Sequence edits to a nanobody against a PqqD family protein

The target was a PqqD family protein from Bacillota.

Target sequence: MEKQAQDTKHNFALYVPEIKQENWEEKDGKVIIHIKVTDPVKKFLAWMVKRTPETKLELDERCSTVWKYIDGKRTVYDIAKLMAETYKENVDGELYRLVTYLKYISKRGWIRFKEYDKEVEI

Starting nanobody, numbered sequentially along the chain: QWQLVESGGGLVQAGGSLRLSCTASGFTGTILLMGWYRQTAGNEREWVAFINSDGSTKYADSVKGRFTISRDNAKNTVYLQMNSLKPEDTAVYYCATLALKNRPSNSWGQGTPVTVSS

Predicted complex (target, then binder):
């Protein structure tokens, strides 16, 4: 019944991020996230001048590169290896930076994680 | 735009101490992560230490217990206190950051060389 009694603690590097924020574009190699305006006053002002109630956030080069590597199939570790290769840097340091970034944008609701075959909350 | 400026390197005898600093000059906003890499000639840059905006830290095994990273959010400055220095700590030390926007004009600072003599 019980398989191998190995440590069952999840390893975040094996999680698979996927994009949840679908409203984005790429311009000049950088990712631009379109963020909904939730402030009722700003929504009303945008309506009055016939503008879409959104703000845009341009990610820097490294953050944009990570975003483009998120395909719902690559693990966090796979992405860290690609980043280390791209920037000729140590993979352990890239993994730490990557985890910091991914947790931050997950809290913002822009991505979610799944562990191999299920979604996990971060 | 803003830029990273490192300082504090120099020549020191084994067992000695140095304190590196790096300032995000001209920055407005939040820096999620600040930290240090080092590089010897002909090798990849290797990670040394990071400090998160919440104050949590991470150290490479080779420097644990000897190096202490800290940050001063009011000055947008990160420090690396390096104690009990060894000849293998000899390298050029580079500051690094993680910020979503308001990126620096350079990917890396110029670096600050540290030489530890035996």
């Amino acid at each position: 019944m019980e398989k191998q009694a190995q440590d069952t603690k999840h390893n975040f590097a094996l999680y698979v991020p996927e994009i949840k924020q679908e409203n984005w574009e790429e311009k000049d190699g950088k990712v631009i996230i379109h963020i909904k305006v939730t402030d009722p006053v700003k929504k009303f002002l945008a309506w009055m001048v016939k503008r879409t109630p959104e703000t845009k956030l341009e990610l820097d080069e490294r953050c944009s590169t990570v975003w483009k590597y998120i395909d719902g199939k690559r693990t966090v570790y796979d992405i860290a290896k690609l980043m280390a290769e791209t920037y000729k840097e140590n993979v352990d340091g890239e993994l730490y930076r990557l985890v910091t970034y991914l947790k931050y944008i997950s809290k913002r609701g822009w991505i979610r994680f799944k562990e191999y075959d299920k979604e996990v909350e971060i | 735009q803003w830029q990273l400026v490192e300082s504090g390197g120099g020549l020191v005898q084994a067992g000695g101490s140095l304190r590196l600093s790096c300032t995000a000059s001209g920055f407005t906003g939040t820096i999620l992560l600040m930290g240090w890499y080092r590089q010897t000639a002909g090798n990849e840059r290797e990670w040394v230490a990071f400090i998160n905006s919440d104050g949590s830290t991470k150290y490479a095994d080779s420097v644990k217990g000897r190096f202490t990273i800290s940050r001063d959010n009011a000055k947008n400055t990160v420090y690396l206190q390096m104690n009990s220095l060894k000849p293998e700590d000899t390298a050029v030390y580079y500051c690094a950051t993680l910020a979503l926007k308001n990126r620096p004009s350079n990917s890396w600072g110029q670096g600050t060389p540290v030489t530890v003599s035996s």

All structures and binding effects here were computed rather than measured, and may be mistaken.

Round 1. With Leu32→Tyr in CDR1, the binder's affinity for the target was predicted to fall. Leucine had rested against the target's Tyr104, whereas the tyrosine variant could not be placed reliably on the target. A larger ring with a polar tip may have been a poor fit there. The starting design remained the parent sequence, the best so far and the basis for the next edit.

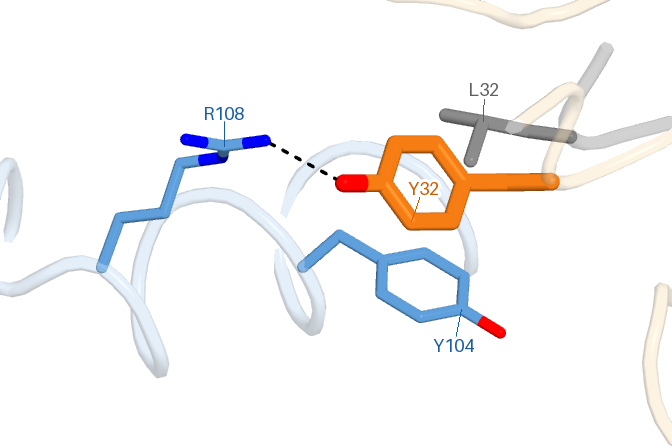
Leu32→Tyr beside target Tyr104 and Arg108, with the old side chain in gray, the new one in orange and target residues in blue. In every panel, a dashed line is a polar contact in that particular model; the text goes by what most predictions agree on, which may be fewer bonds.

Round 2. The Thr97→Gln variant, edited in CDR3, underperformed the parent sequence in predicted binding. The binder's Thr97 had formed a backbone hydrogen bond with the target's Arg97, and with glutamine no dependable binding arrangement emerged. The longer side chain perhaps disturbed the base of the loop, though the contacts did not establish a cause.

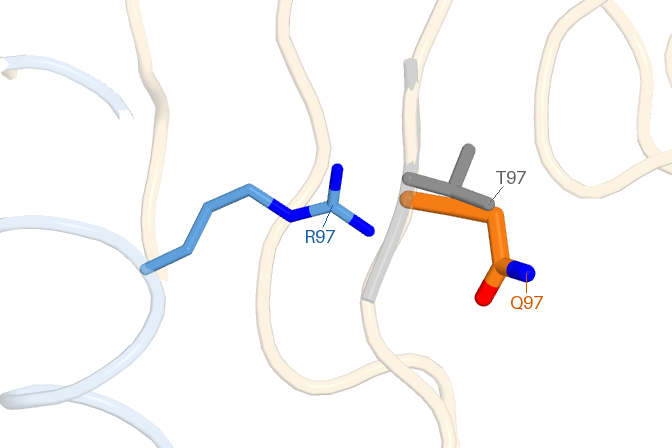
Thr97→Gln in the binder, shown with the target's Arg97.

Round 3. The predicted effect of Pro104→Leu in CDR3 was stronger binding. Proline had made no lasting contact. Leucine lay against the target's Leu59, Cys63, Tyr101 and Tyr104, and its backbone hydrogen-bonded to the backbones of target Glu58 and Asp60. Proline lacks an amide hydrogen and restricts the chain, so replacing it plausibly allowed pairing with the target's strand while also filling a hydrophobic patch. Binder Asn106 gained a hydrogen bond to Asp60 as well, although binder Thr97, Leu98 and Trp108 lost their respective contacts with target Arg97, Thr100 and Glu89. This variant became the parent sequence.

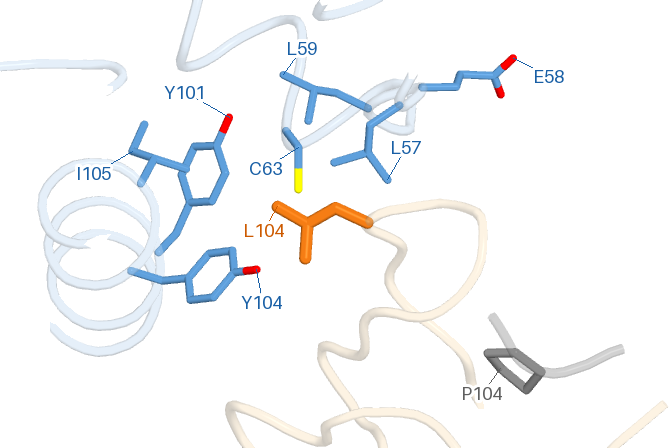
Pro104→Leu, with the old binder laid onto the new pose, among target residues including Glu58, Leu59, Cys63, Tyr101 and Tyr104.

Round 4. When the binder carried Arg103→Glu in CDR3, its modelled affinity fell. Arginine had formed a salt bridge with the target's Glu58, despite lying near the target's positive Lys30. Glutamate instead put a negative charge beside target Glu58 and Asp60, and the missing salt bridge was a likely cost. Binder Phe50 also lost contact with target Arg97, as did binder Leu104 with target Cys63. The edit was not kept.

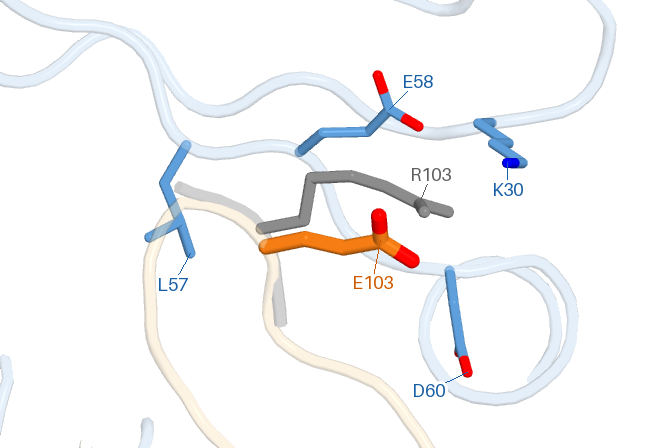
Arg103→Glu near the target's Lys30, Leu57, Glu58 and Asp60.

Round 5. Computed binding for the CDR3 variant Leu100→Gly fell short of the parent sequence. Leucine had leaned on the target's Leu57 and Tyr104, while glycine only grazed target Tyr101 and Tyr104. The binder shifted, picking up contacts with target Glu89, Thr100 and Leu57, but its Arg103 lost the salt bridge and its Phe50 left target Gly93. A hydrophobic side chain here probably helped seat the loop, and leucine stayed.

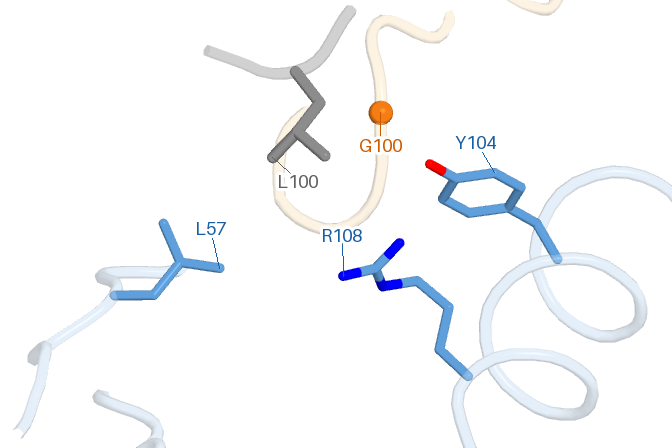
Leu100→Gly with target Leu57, Tyr104 and Arg108.

Round 6. The expected effect of Asn106→Ser in CDR3 was much weaker binding. Asparagine had held the target's Asp60 through backbone and side-chain hydrogen bonds and had touched target Arg62. The serine variant yielded no trustworthy model of the complex and was set aside. Serine can also form hydrogen bonds, but it may have lacked the reach of the amide.

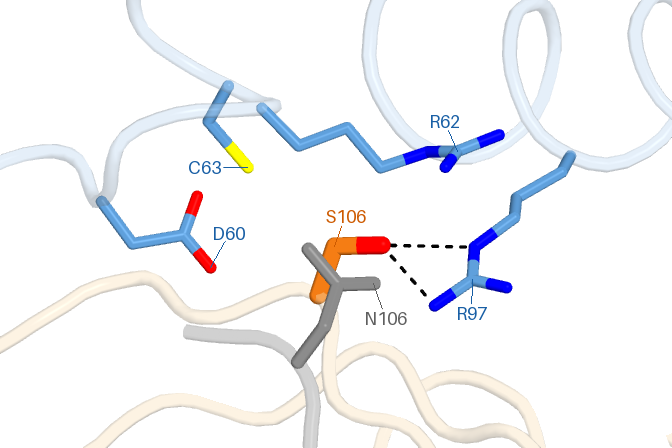
Asn106→Ser beside target Asp60, Arg62, Cys63 and Arg97.

Round 7. With Asn106→Thr, the binder's predicted affinity dropped sharply. Threonine nevertheless kept the same kinds of hydrogen bond to target Asp60 and still lay against target Arg62, so the contacts did not explain the loss. Together with serine, it suggested that a short hydroxyl side chain could not reproduce the geometry of asparagine, which was retained.

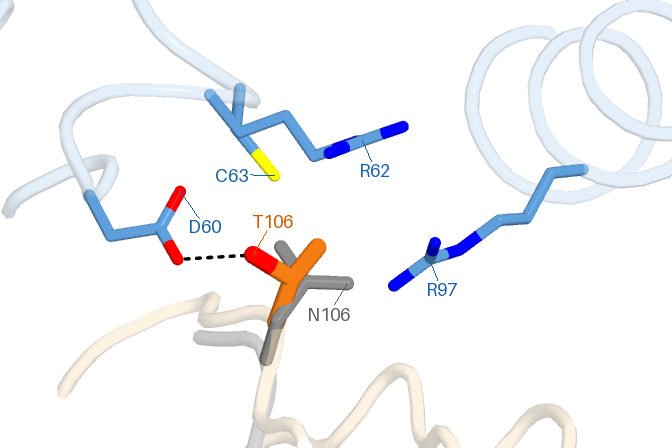
Asn106→Thr beside target Asp60, Arg62, Cys63 and Arg97.

Round 8. The Leu104→Ile variant trailed far behind the parent sequence in modelled binding. Isoleucine touched the same hydrophobic patch and also reached the target's Leu57 and Trp110. However, the backbone pairing with target Glu58 and Asp60 disappeared, along with a hydrogen bond from binder Asn106 to Asp60 and the contact of binder Leu100 with target Leu57. Isoleucine branches next to the backbone, which may have pushed the loop out of alignment. Touching more residues did not compensate, and leucine was kept.

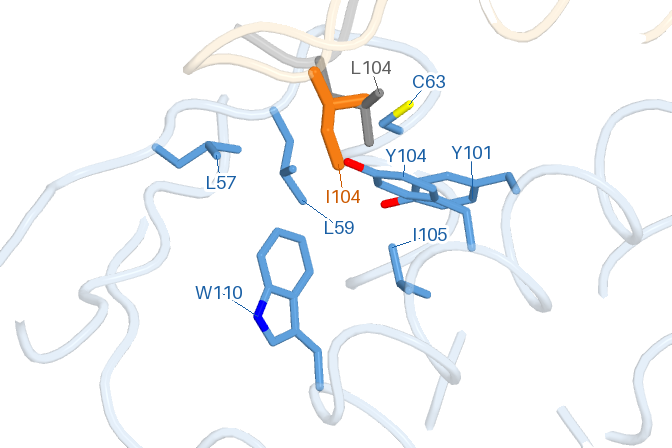
Leu104→Ile among target residues including Leu57, Leu59, Cys63, Tyr101, Tyr104 and Trp110.

Round 9. The computed effect of Arg103→Phe was that binding became far weaker. Arginine had both lain along the target's Glu58 and paired with its charge, whereas the phenylalanine variant found no convincing position on the target. An uncharged ring cannot form that salt bridge and was probably ill suited to such polar surroundings. The parent sequence was unchanged.

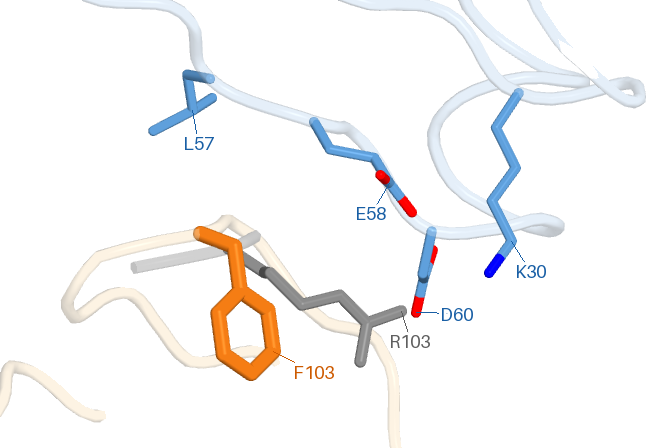
Arg103→Phe with the target's Lys30, Leu57, Glu58 and Asp60.

Round 10. When the binder carried Arg103→His, its affinity was predicted to fall steeply. Histidine still touched the target's Glu58 but, being shorter and mostly neutral, was a poor candidate for a salt bridge and formed none. No replacement at this position had shown that interaction, which pointed to it as the value of keeping arginine. The contacts left unclear why both rings fared worse than glutamate.

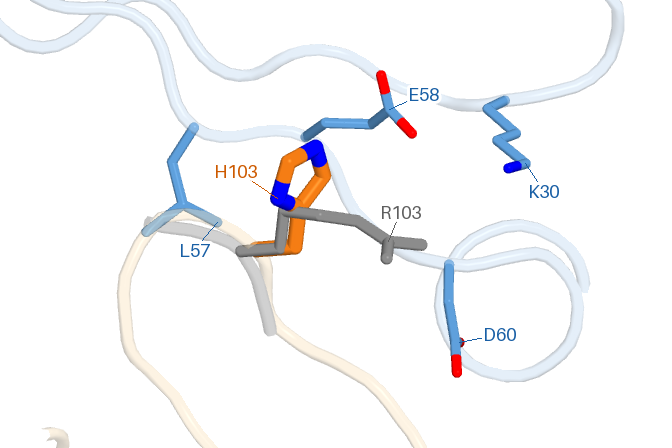
Arg103→His with the target's Lys30, Leu57, Glu58 and Asp60.

Round 11. The Phe50→His variant, edited in CDR2, greatly underperformed the parent sequence in computed binding. Phenylalanine had covered Gly93, Tyr96 and Arg97 on a target helix. Histidine reached only Tyr96, and binder Asn106 lost a hydrogen bond to target Asp60. Glycine leaves an open spot on a helix surface, and a broad nonpolar ring probably covered it better than a smaller polar one. The edit was dropped.

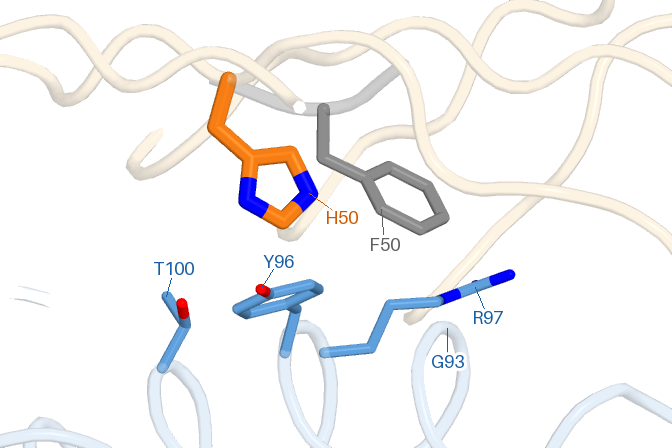
Phe50→His facing target Gly93, Tyr96, Arg97 and Thr100.

Round 12. The predicted result of Phe50→Glu was a large weakening of binding. In place of phenylalanine's contacts with target Gly93, Tyr96 and Arg97, the model gave no well-defined interface. Although glutamate could in principle pair with Arg97, this position seemed to need nonpolar surface more than an opposite charge. Phenylalanine remained.

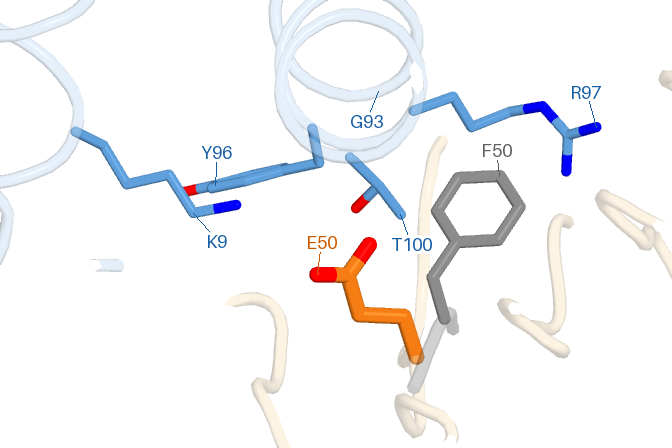
Phe50→Glu with target Lys9, Gly93, Tyr96, Arg97 and Thr100.

Round 13. With Phe50→Val, the binder's expected affinity fell a long way. The complex could not be modelled with confidence, and the edit was discarded. Valine is nonpolar but much smaller than phenylalanine, so it presumably could not span the target helix from Gly93 to Arg97 as the ring had.

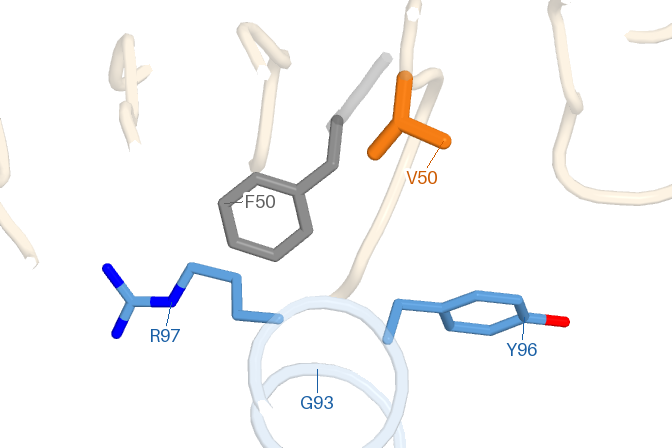
Phe50→Val facing target Gly93, Tyr96 and Arg97.

Round 14. Predicted binding for Leu33→Lys in CDR1 ranked far below that of the parent sequence. Leucine had nestled against the target's Tyr96, Arg97 and Thr100, while the placement of the lysine variant was uncertain. Lysine would bring a positive charge into a packed site beside Arg97, a plausible reason for the loss. Leucine was retained.

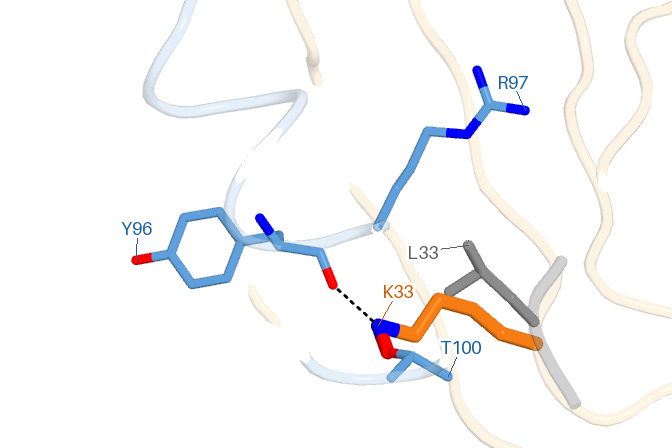
Leu33→Lys next to target Tyr96, Arg97 and Thr100.

Round 15. The modelled effect of Phe50→Ile was much weaker binding. Phenylalanine's fit against target Gly93, Tyr96 and Arg97 gave way to a complex with no reliable arrangement, so the parent sequence stood. Taken with histidine, glutamate and valine, this suggested that neither a ring nor hydrophobicity alone was enough, and that the helix favored a large, flat, nonpolar face.

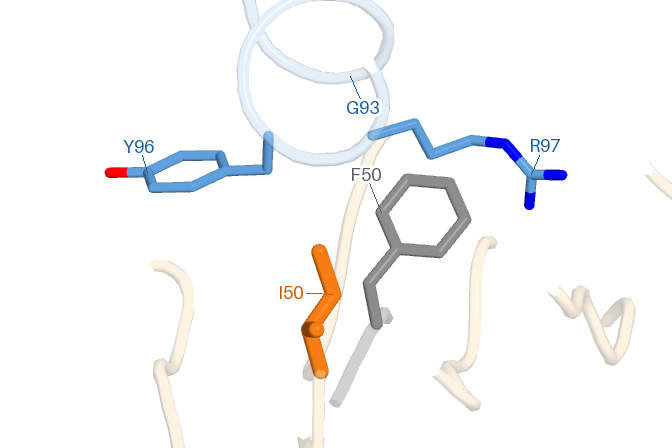
Phe50→Ile facing target Gly93, Tyr96 and Arg97.

Round 16. When the binder carried Leu100→Val in CDR3, its affinity was predicted to rise. Valine kept the contact with the target's Tyr104 and gave up the one with target Leu57, which did not by itself explain the gain. Given the glycine result, a compact hydrophobic side chain may have been enough to support the loop while fitting more easily than leucine. The edit was kept.

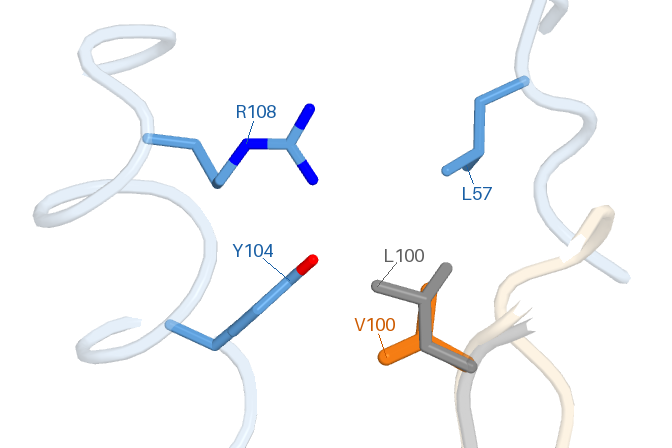
Leu100→Val with target Leu57, Tyr104 and Arg108.

The best design in the series combined Pro104→Leu and Leu100→Val. It ranked far above the starting nanobody in predicted binding, and its interface was modelled with moderate confidence.

Best sequence: QWQLVESGGGLVQAGGSLRLSCTASGFTGTILLMGWYRQTAGNEREWVAFINSDGSTKYADSVKGRFTISRDNAKNTVYLQMNSLKPEDTAVYYCATLAVKNRLSNSWGQGTPVTVSS

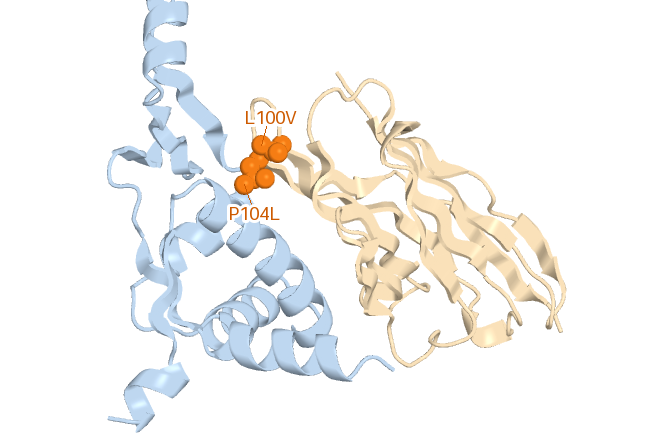
The whole final complex, with the target in pale blue, the binder in pale orange and the side chains from Leu100→Val and Pro104→Leu as orange spheres.

Against this target, the predictions favored a CDR3 that ran along the target's Glu58 to Asp60. Binder position 104 did best with leucine, which combined backbone pairing there with packing against target Leu59, Tyr101 and Tyr104. Binder position 103 favored arginine, for a salt bridge to target Glu58, and position 106 favored asparagine, which in the best design hydrogen-bonded to target Asp60 and Arg97. At binder position 100, the preference was for a compact hydrophobic residue against target Tyr104.

On the target's helical surface, the predictions favored mostly nonpolar cover: the binder's Phe50 over Gly93, Tyr96 and Arg97, its Leu33 against Tyr96, Arg97 and Thr100, and its Leu32 against Tyr104. The binder's Trp47, Asn52, Lys58, Leu98 and Ser105 also made contact but were never varied, so their preferences remained unknown.

The predictions disfavored proline or isoleucine at binder position 104, acidic or ring side chains at 103, short hydroxyl side chains at 106 and glycine at 100. They also argued against tyrosine at 32, lysine at 33, glutamine at 97, and smaller or more polar substitutes for the phenyl ring at 50.